Substitutions in a minibinder against a Gemella thioesterase-like protein

The target is a fluoroacetyl-CoA-specific thioesterase-like domain-containing protein from Gemella: MNIKLNKLFEKNFLVEKQHSAKNMKSGDLEVLATPSLVAFMEQVSKEYLNTFLEDGCGSVGINININHIAPTLIGKTVLVKGCVKEIIKEKIIIFSLEAFENNKKIGDANHTRAIIDNKKFMKKLLDNN

The starting design is a 63-residue minibinder: QVIIDLPDDGQAFGELAAEGAEIFEAATGREATSINIDRDYDEEALERPDAVPTRITVTNNFN

Computed backbone of the complex, before any changes:
Amino acid sequence: MNIKLNKLFEKNFLVEKQHSAKNMKSGDLEVLATPSLVAFMEQVSKEYLNTFLEDGCGSVGINININHIAPTLIGKTVLVKGCVKEIIKEKIIIFSLEAFENNKKIGDANHTRAIIDNKKFMKKLLDNN
Amino acid sequence: QVIIDLPDDGQAFGELAAEGAEIFEAATGREATSINIDRDYDEEALERPDAVPTRITVTNNFN
């Protein structure tokens, strides 16, 4: 696994109606919902990590801590920037993330993911159900 | 601050956050602005402990 600490990655997200607080039932306004920002940050982290994983491996989120500090209207673009801060036992990956609208910071997070063997993980889940 | 324990079948954190934020708004009338999600996970066994709910902590920090 050849993951470099503190190397920046980023992705743009268009804020659409389905991402709004009104649509998510987490508020009344047509602005980016905090849960949608969680989803954006998780998605970019998962996608970046996946580029280093062998076929048949994936990851699951084990923690996220997010602060959403400014509103964003539908139709605007959010830029999520991140990097890997720590790798534990070659299995636990800790991310630091920030989100921006036109260079204005709208949020930040720490996010932790665990690398899994997809087949082994699914077998365990199915055997326990 | 509202603490929410949800059953968790490996859902993405965006989905768990949406449930938590909806519950927070229903209880408080306010939008979530800070969310913490902790999923109990045994890294060595690559598995989740059975029957342990995922904890979501939701806050509004309009200061």
């Amino acid at each position: 696994m050849n993951i470099k600490l503190n190397k920046l990655f980023e992705k743009n997200f268009l804020v659409e109606k389905q991402h709004s607080a009104k649509n998510m039932k987490s508020g009344d306004l047509e602005v980016l919902a905090t849960p949608s920002l969680v989803a954006f940050m998780e998605q970019v982290s998962k996608e970046y990590l996946n580029t280093f994983l062998e076929d048949g491996c994936g990851s699951v989120g084990i923690n996220i801590n997010i602060n959403h500090i400014a509103p964003t209207l539908i139709g605007k673009t959010v830029l999520v920037k991140g990097c890997v801060k720590e790798i534990i036992k070659e299995k636990i990956i800790i991310f630091s993330l920030e989100a921006f609208e036109n260079n204005k910071k709208i949020g930040d997070a720490n996010h932790t993911r665990a690398i899994i063997d997809n087949k082994k993980f699914m077998k365990k889940l199915l055997d326990n159900n | 601050q509202v603490i929410i324990d949800l059953p968790d079948d490996g859902q993405a954190f965006g989905e768990l956050a949406a449930e938590g934020a909806e519950i927070f708004e229903a209880a408080t009338g306010r939008e979530a602005t800070s969310i913490n999600i902790d999923r109990d996970y045994d890294e060595e066994a690559l598995e989740r402990p059975d029957a342990v709910p995922t904890r979501i902590t939701v806050t509004n920090n309009f200061n």

The binder's second strand pairs with a target strand running from Ile62 to His68. Its first helix lies against target Pro35, Val38 and Glu42, and its second helix reaches toward target Ile92 and Lys124. All structures and binding outcomes here are computational estimates, not measurements. Each variant is compared with the parent sequence, the best design up to that point.

A17P and A18I replace first-helix alanines that rest on target Pro35, with Ala17 also meeting target Val38. The variant comes out far behind in the prediction and cannot be placed reliably. Proline may distort the helix, or isoleucine may crowd the interface.

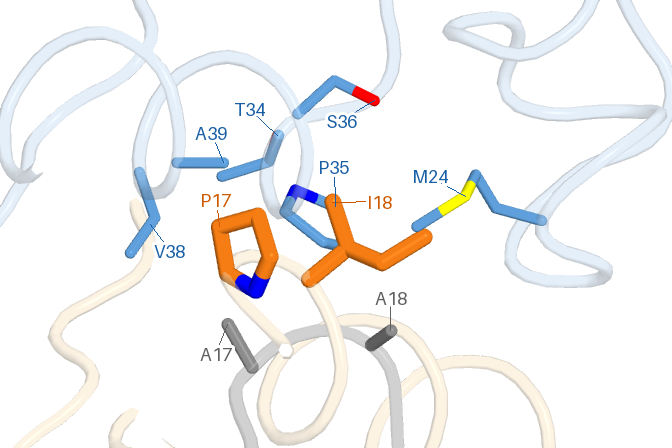
A17P and A18I on the parent pose near target Pro35 and Val38, with old side chains gray, new ones orange and target residues blue. Throughout, dashed lines are the polar contacts of just the one model drawn; the description keeps to bonds found in a majority of the models.

E22R and E31Q replace glutamates touching target Lys25 and Gly27, respectively. By the model, this variant is less likely to bind. Arg22 keeps its contact, but Gln31 only grazes the target, and binder Glu47 loses a salt bridge to target Lys124. Either loss could contribute.

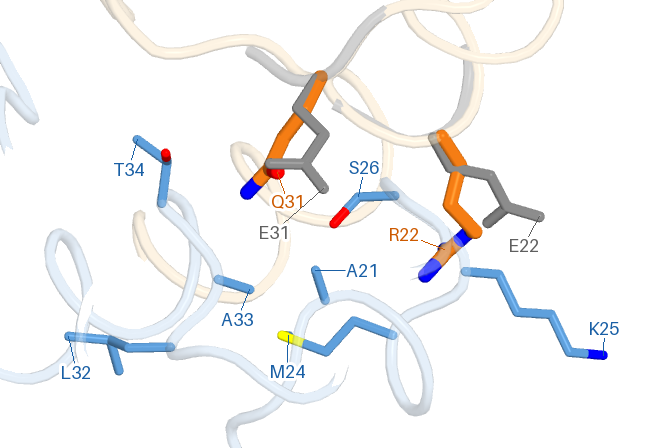
E22R and E31Q near target Ala21, Lys25 and Ser26.

F13Y alters a first-helix ring nestled among target Glu42, Gly61 to Ile64, and His111, while E25Y replaces a glutamate lying on target Ser26 near Asp28. The pair comes out behind in the prediction. Tyr13 hydrogen-bonds to the target backbone but leaves target His111, and Tyr25 bonds to target Asp28. The new bonds may not repay the cost of burying a hydroxyl.

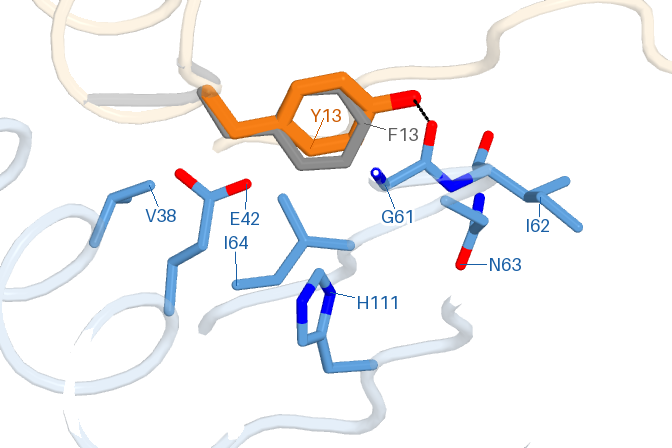
F13Y among target Glu42, Gly61, Ile62 and His111.

A12N changes a loop residue that skims target Glu42, and F13M replaces the ring in the adjacent pocket. The prediction is essentially unchanged, so neither is kept. Met13 reaches the same target residues as phenylalanine, suggesting that a flexible nonpolar chain can stand in for the ring.

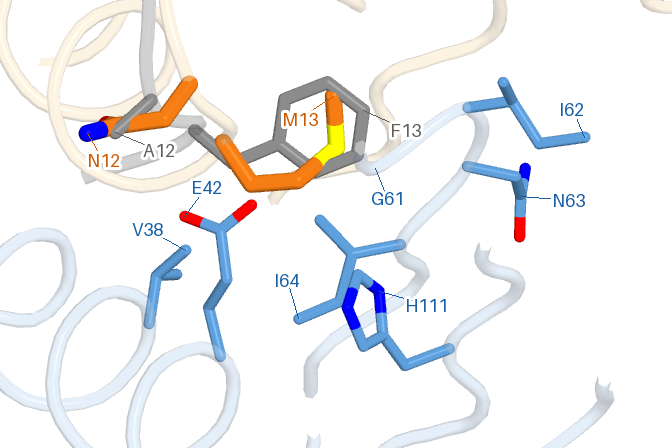
A12N and F13M near target Glu42, Ile64 and His111.

E22K and E25D alter the contacts with target Lys25 and Ser26, and I35R replaces a strand residue that touches target Thr34 and pairs with Ile66. The model finds binding far less likely and gives no dependable arrangement. A charge buried at position 35 is a plausible cause.

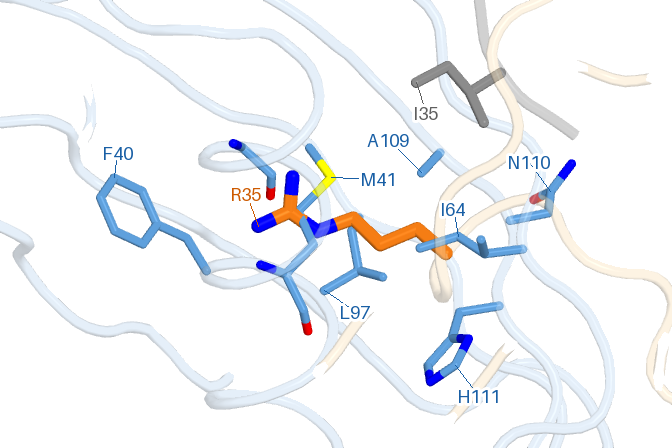
I35R on the parent pose near target Leu37, Met41 and Ile64.

I35R, again beside target Thr34, is combined with N36M, which removes an amide bonded to target Asn63 and Asn65. This variant falls far behind in the prediction, with no settled docking. Suspicion falls on the shared arginine, although it is never tested alone.

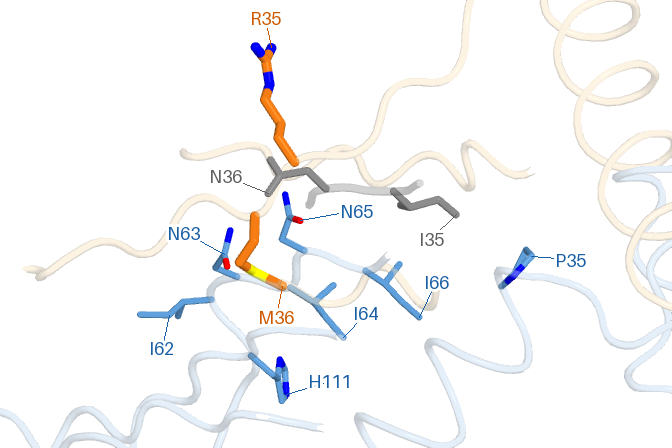
I35R and N36M on the parent pose near target Asn63, Asn65 and Ile66.

F13L changes the pocket residue beside target Ile64, and A17K replaces the methyl against target Pro35 and Val38. Predicted binding is much poorer, and the binder's position is uncertain. Lysine may be too long and polar for this close contact, though leucine could also fit badly.

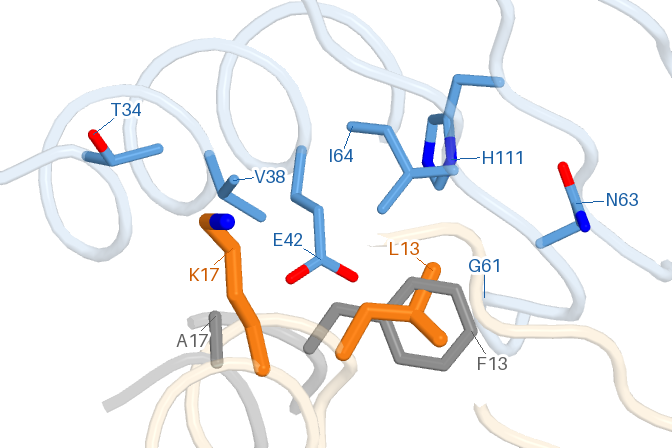
F13L and A17K near target Val38, Glu42 and Ile64.

F13M returns to the pocket with G14I and T33N. Binder Gly14 lightly meets the target helix around Val38 and Ala39, and Thr33 pairs with the backbone of target His68. The prediction puts the variant far behind, without a reliable complex. Since methionine was tolerated earlier, crowding by Ile14 or the weaker strand preference of Asn33 is a likelier cause.

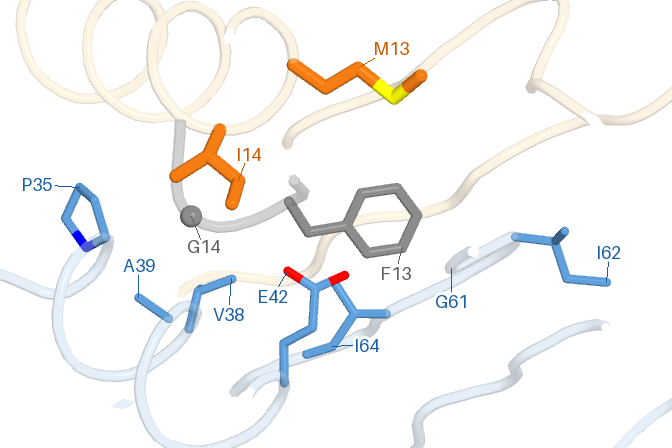
F13M and G14I on the parent pose near target Val38, Ala39 and Glu42.

D9N, A12P and E22R change, respectively, a loop residue without lasting target contact, one skimming target Glu42, and one resting on target Lys25. The variant comes out ahead in the prediction and becomes the parent sequence. Its contacts are unchanged and do not explain the gain, although proline might stiffen the approach to the first helix.

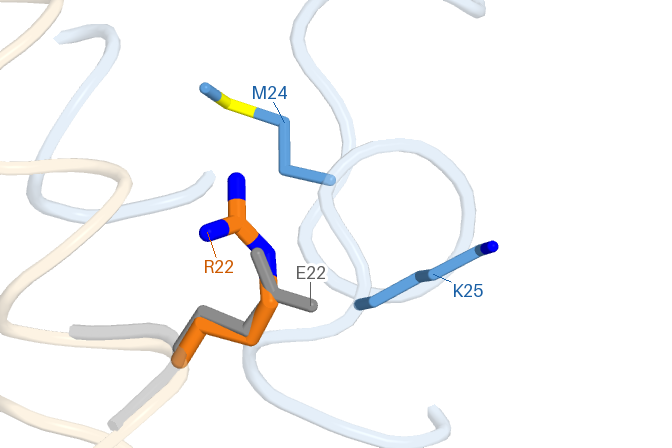
E22R beside target Met24 and Lys25.

F13M, in the pocket by target Glu42 and Ile64, now accompanies P49G, at a loop position with no regular partner. By the model, binding is more likely, and both substitutions join the parent sequence. Met13 keeps the pocket contacts except target His111. In the second helix, Glu43 gains a salt bridge to target Lys91, Leu46 shifts onto target Val60, and Glu47 meets target Ile116. Glycine may let this helix settle, but neither substitution is isolated.

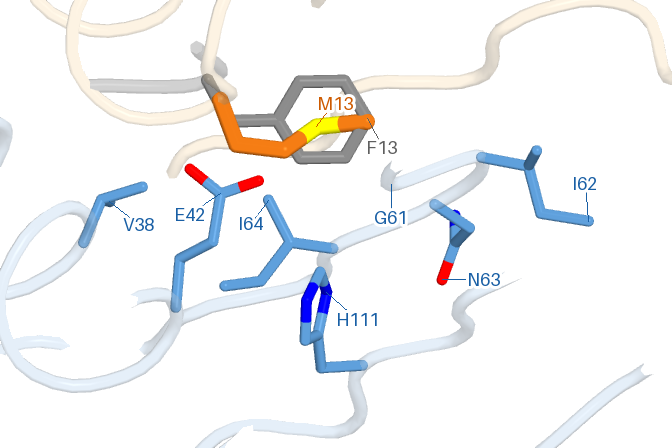
F13M among target Glu42, Ile62, Ile64 and His111.

R22K, A32H and E47F replace residues touching target Lys25, Thr34 and Ile116, respectively, with Glu47 also bonded to the backbone of target Asp117. The prediction drops sharply. Phe47 reaches target Phe121, but positions 32 and 47 lose their hydrogen bonds, and binder residues 21, 22 and 25 lose their contacts. The added packing apparently does not compensate.

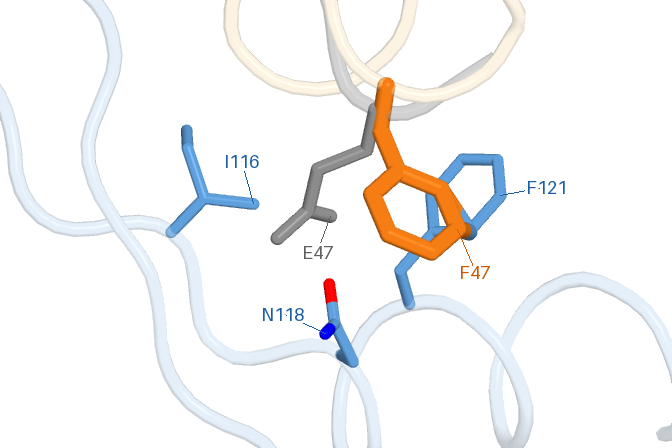
E47F near target Ile116, Asn118 and Phe121, with the parent laid onto the new pose.

G10A, A17R and E47R alter a glycine grazing target Val60, the alanine on target Pro35 and Val38, and the glutamate on target Ile116. The variant is far less likely to bind, by the model, and has no well-defined placement. Arg17 probably lacks room, as suspected for lysine.

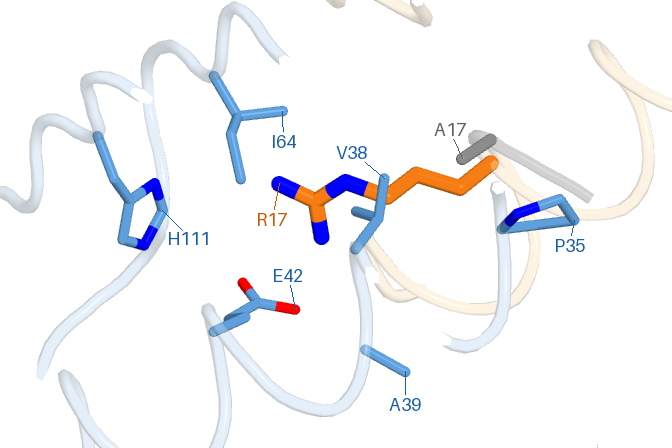
A17R on the parent pose near target Pro35 and Val38.

R22L and E25H change the contacts with target Lys25 and Ser26, and N61H changes a residue brushing target Asn67. The variant is about level in the prediction and is not retained. His25 hydrogen-bonds to target Asp28, relieving a pairing of like charges, but looser contact at Leu22 may offset this.

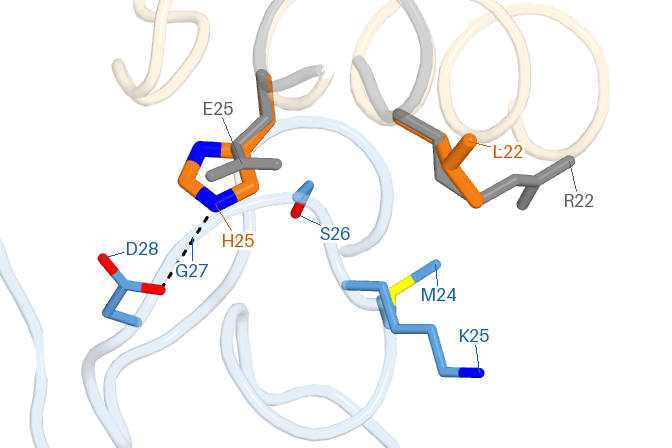
R22L and E25H near target Lys25, Ser26 and Asp28.

E25F, E47L and R48K replace residues lying on target Ser26, Ile116 and Phe121, respectively. This combination comes out behind in the prediction. Phe25 spreads along the target loop, Leu47 moves to target Lys120, Phe121 and Lys124, and binder Leu46 leaves target Val60. A displaced second helix may be responsible.

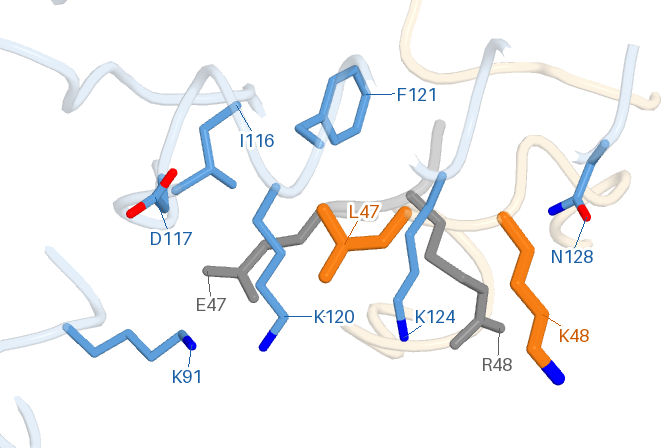
E47L and R48K near target Ile116, Lys120, Phe121 and Lys124.

R48K, at the contact with target Phe121, is paired with T57I, at a third-strand position off the interface. Predicted binding hardly changes, and the parent sequence stands. Lys48 sits near target Lys124 and binder Asn36 loses its hydrogen bonds, suggesting that neither those bonds nor the arginine is essential.

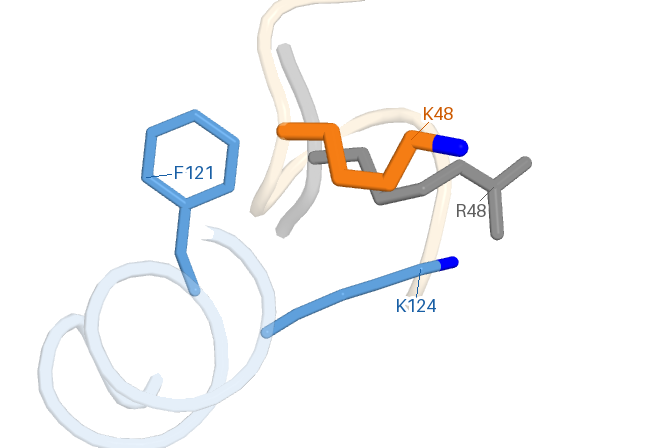
R48K near target Phe121 and Lys124.

R30F and A32V change loop residues by target Ser26 and Thr34, while R39Y replaces a strand arginine that lies on target Ile62 and bonds to the backbone of Gly61. The model places the variant far behind. Tyr39 preserves strand pairing but loses the bond to target Gly61, and the salt bridge from binder Glu43 disappears. These losses may matter, as may extra bulk at position 32.

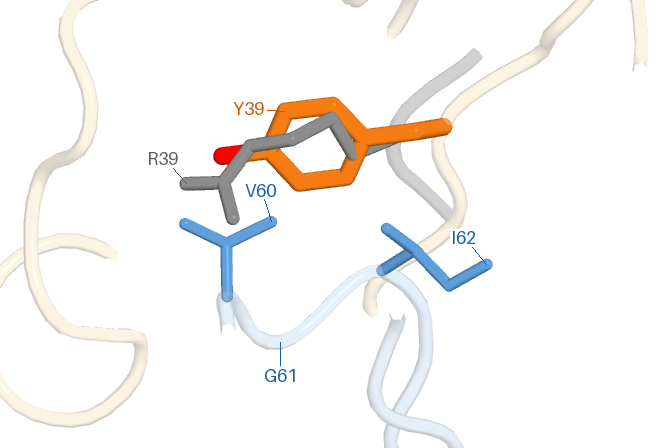
R39Y beside target Val60, Gly61 and Ile62.

P12S, A18E and R48E alter residues next to target Glu42, Pro35 and Phe121, respectively. The prediction is a near tie, and none is carried forward. Glu18 finds target Met24, while Ser12 and Glu48 make only glancing contact, so these positions appear fairly tolerant.

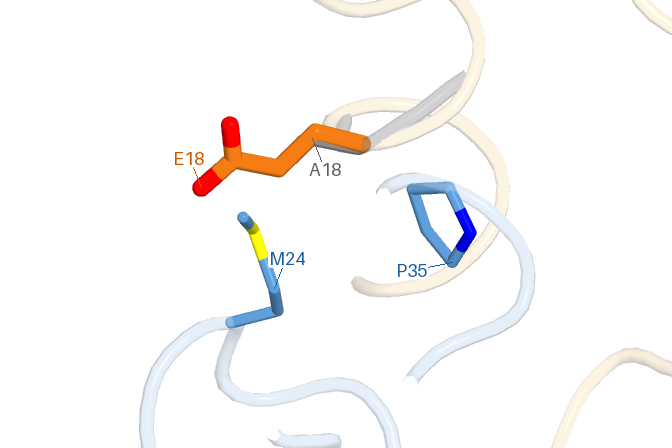
A18E near target Met24 and Pro35.

P7E changes a first-strand residue with no persistent contact, and F62D removes a ring from target Ile69. By the model, binding is about as likely as before, and the parent sequence is kept. Asp62 leaves the target, while binder Asp50 gains a salt bridge to target Lys124. The ring's contact seems minor or replaceable.

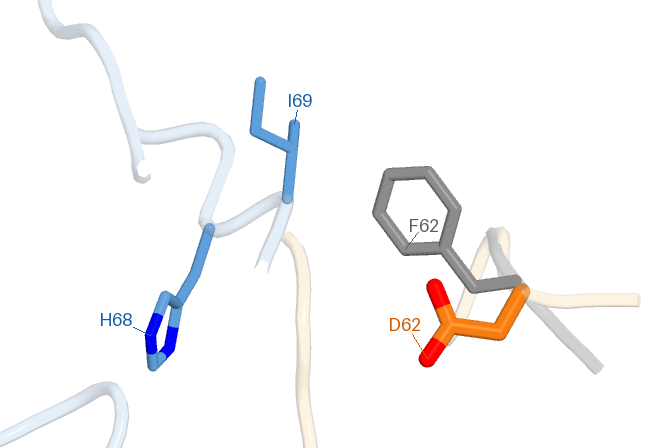
F62D near target His68 and Ile69.

A17P alters the contact with target Pro35 and Val38, Y41F a ring on target Ile62, Ile92 and Ala114, and E47D the glutamate at target Ile116 and Asp117. The variant comes out far behind in the prediction. Pro17 and Phe41 keep their partners, but Asp47 trades its own for target Lys120. Helix strain from proline and the shorter reach of aspartate are both plausible causes.

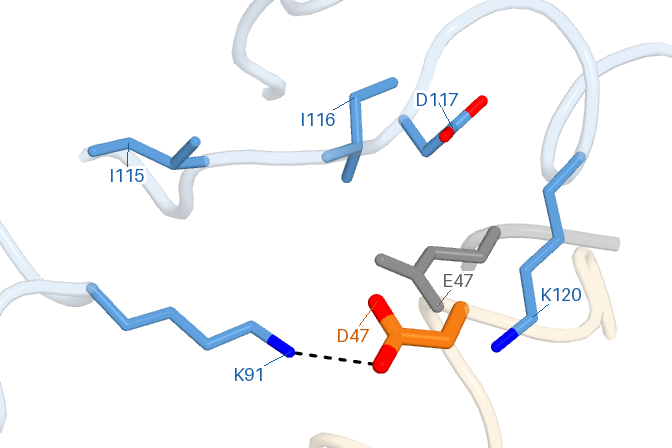
E47D near target Ile116, Asp117 and Lys120.

The best design carries D9N, A12P, F13M, E22R and P49G, and is far ahead of the start in the prediction, with a confidently modelled interface: QVIIDLPDNGQPMGELAAEGARIFEAATGREATSINIDRDYDEEALERGDAVPTRITVTNNFN

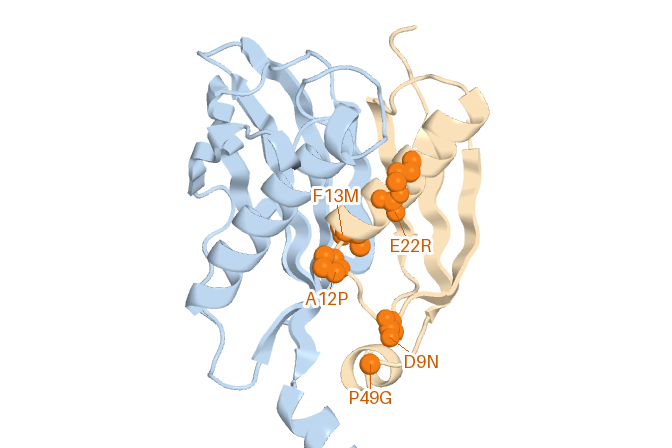
The final complex, with the target pale blue, the binder pale orange and side chains that differ from the start as orange spheres.

The predictions favor a binder whose residues 33 to 39 pair with the target strand, with a nonpolar Ile35 and an Arg39 that reaches the backbone of target Gly61. In the first helix, they favor methionine or phenylalanine at position 13 and small residues at 14 and 17, facing target Pro35 and Val38. The preferred second helix sets Glu43 against target Lys91, Leu46 on target Val60, and Glu47 at target Ile116 and Asp117. Binder positions 12, 48 and 62 appear more forgiving.

Because substitutions always came in groups, individual preferences remain inferences. With that limit, the predictions argue against proline or long charged side chains at binder position 17, arginine at 35, bulk at 14 or 32, and replacing Arg39 or Glu47.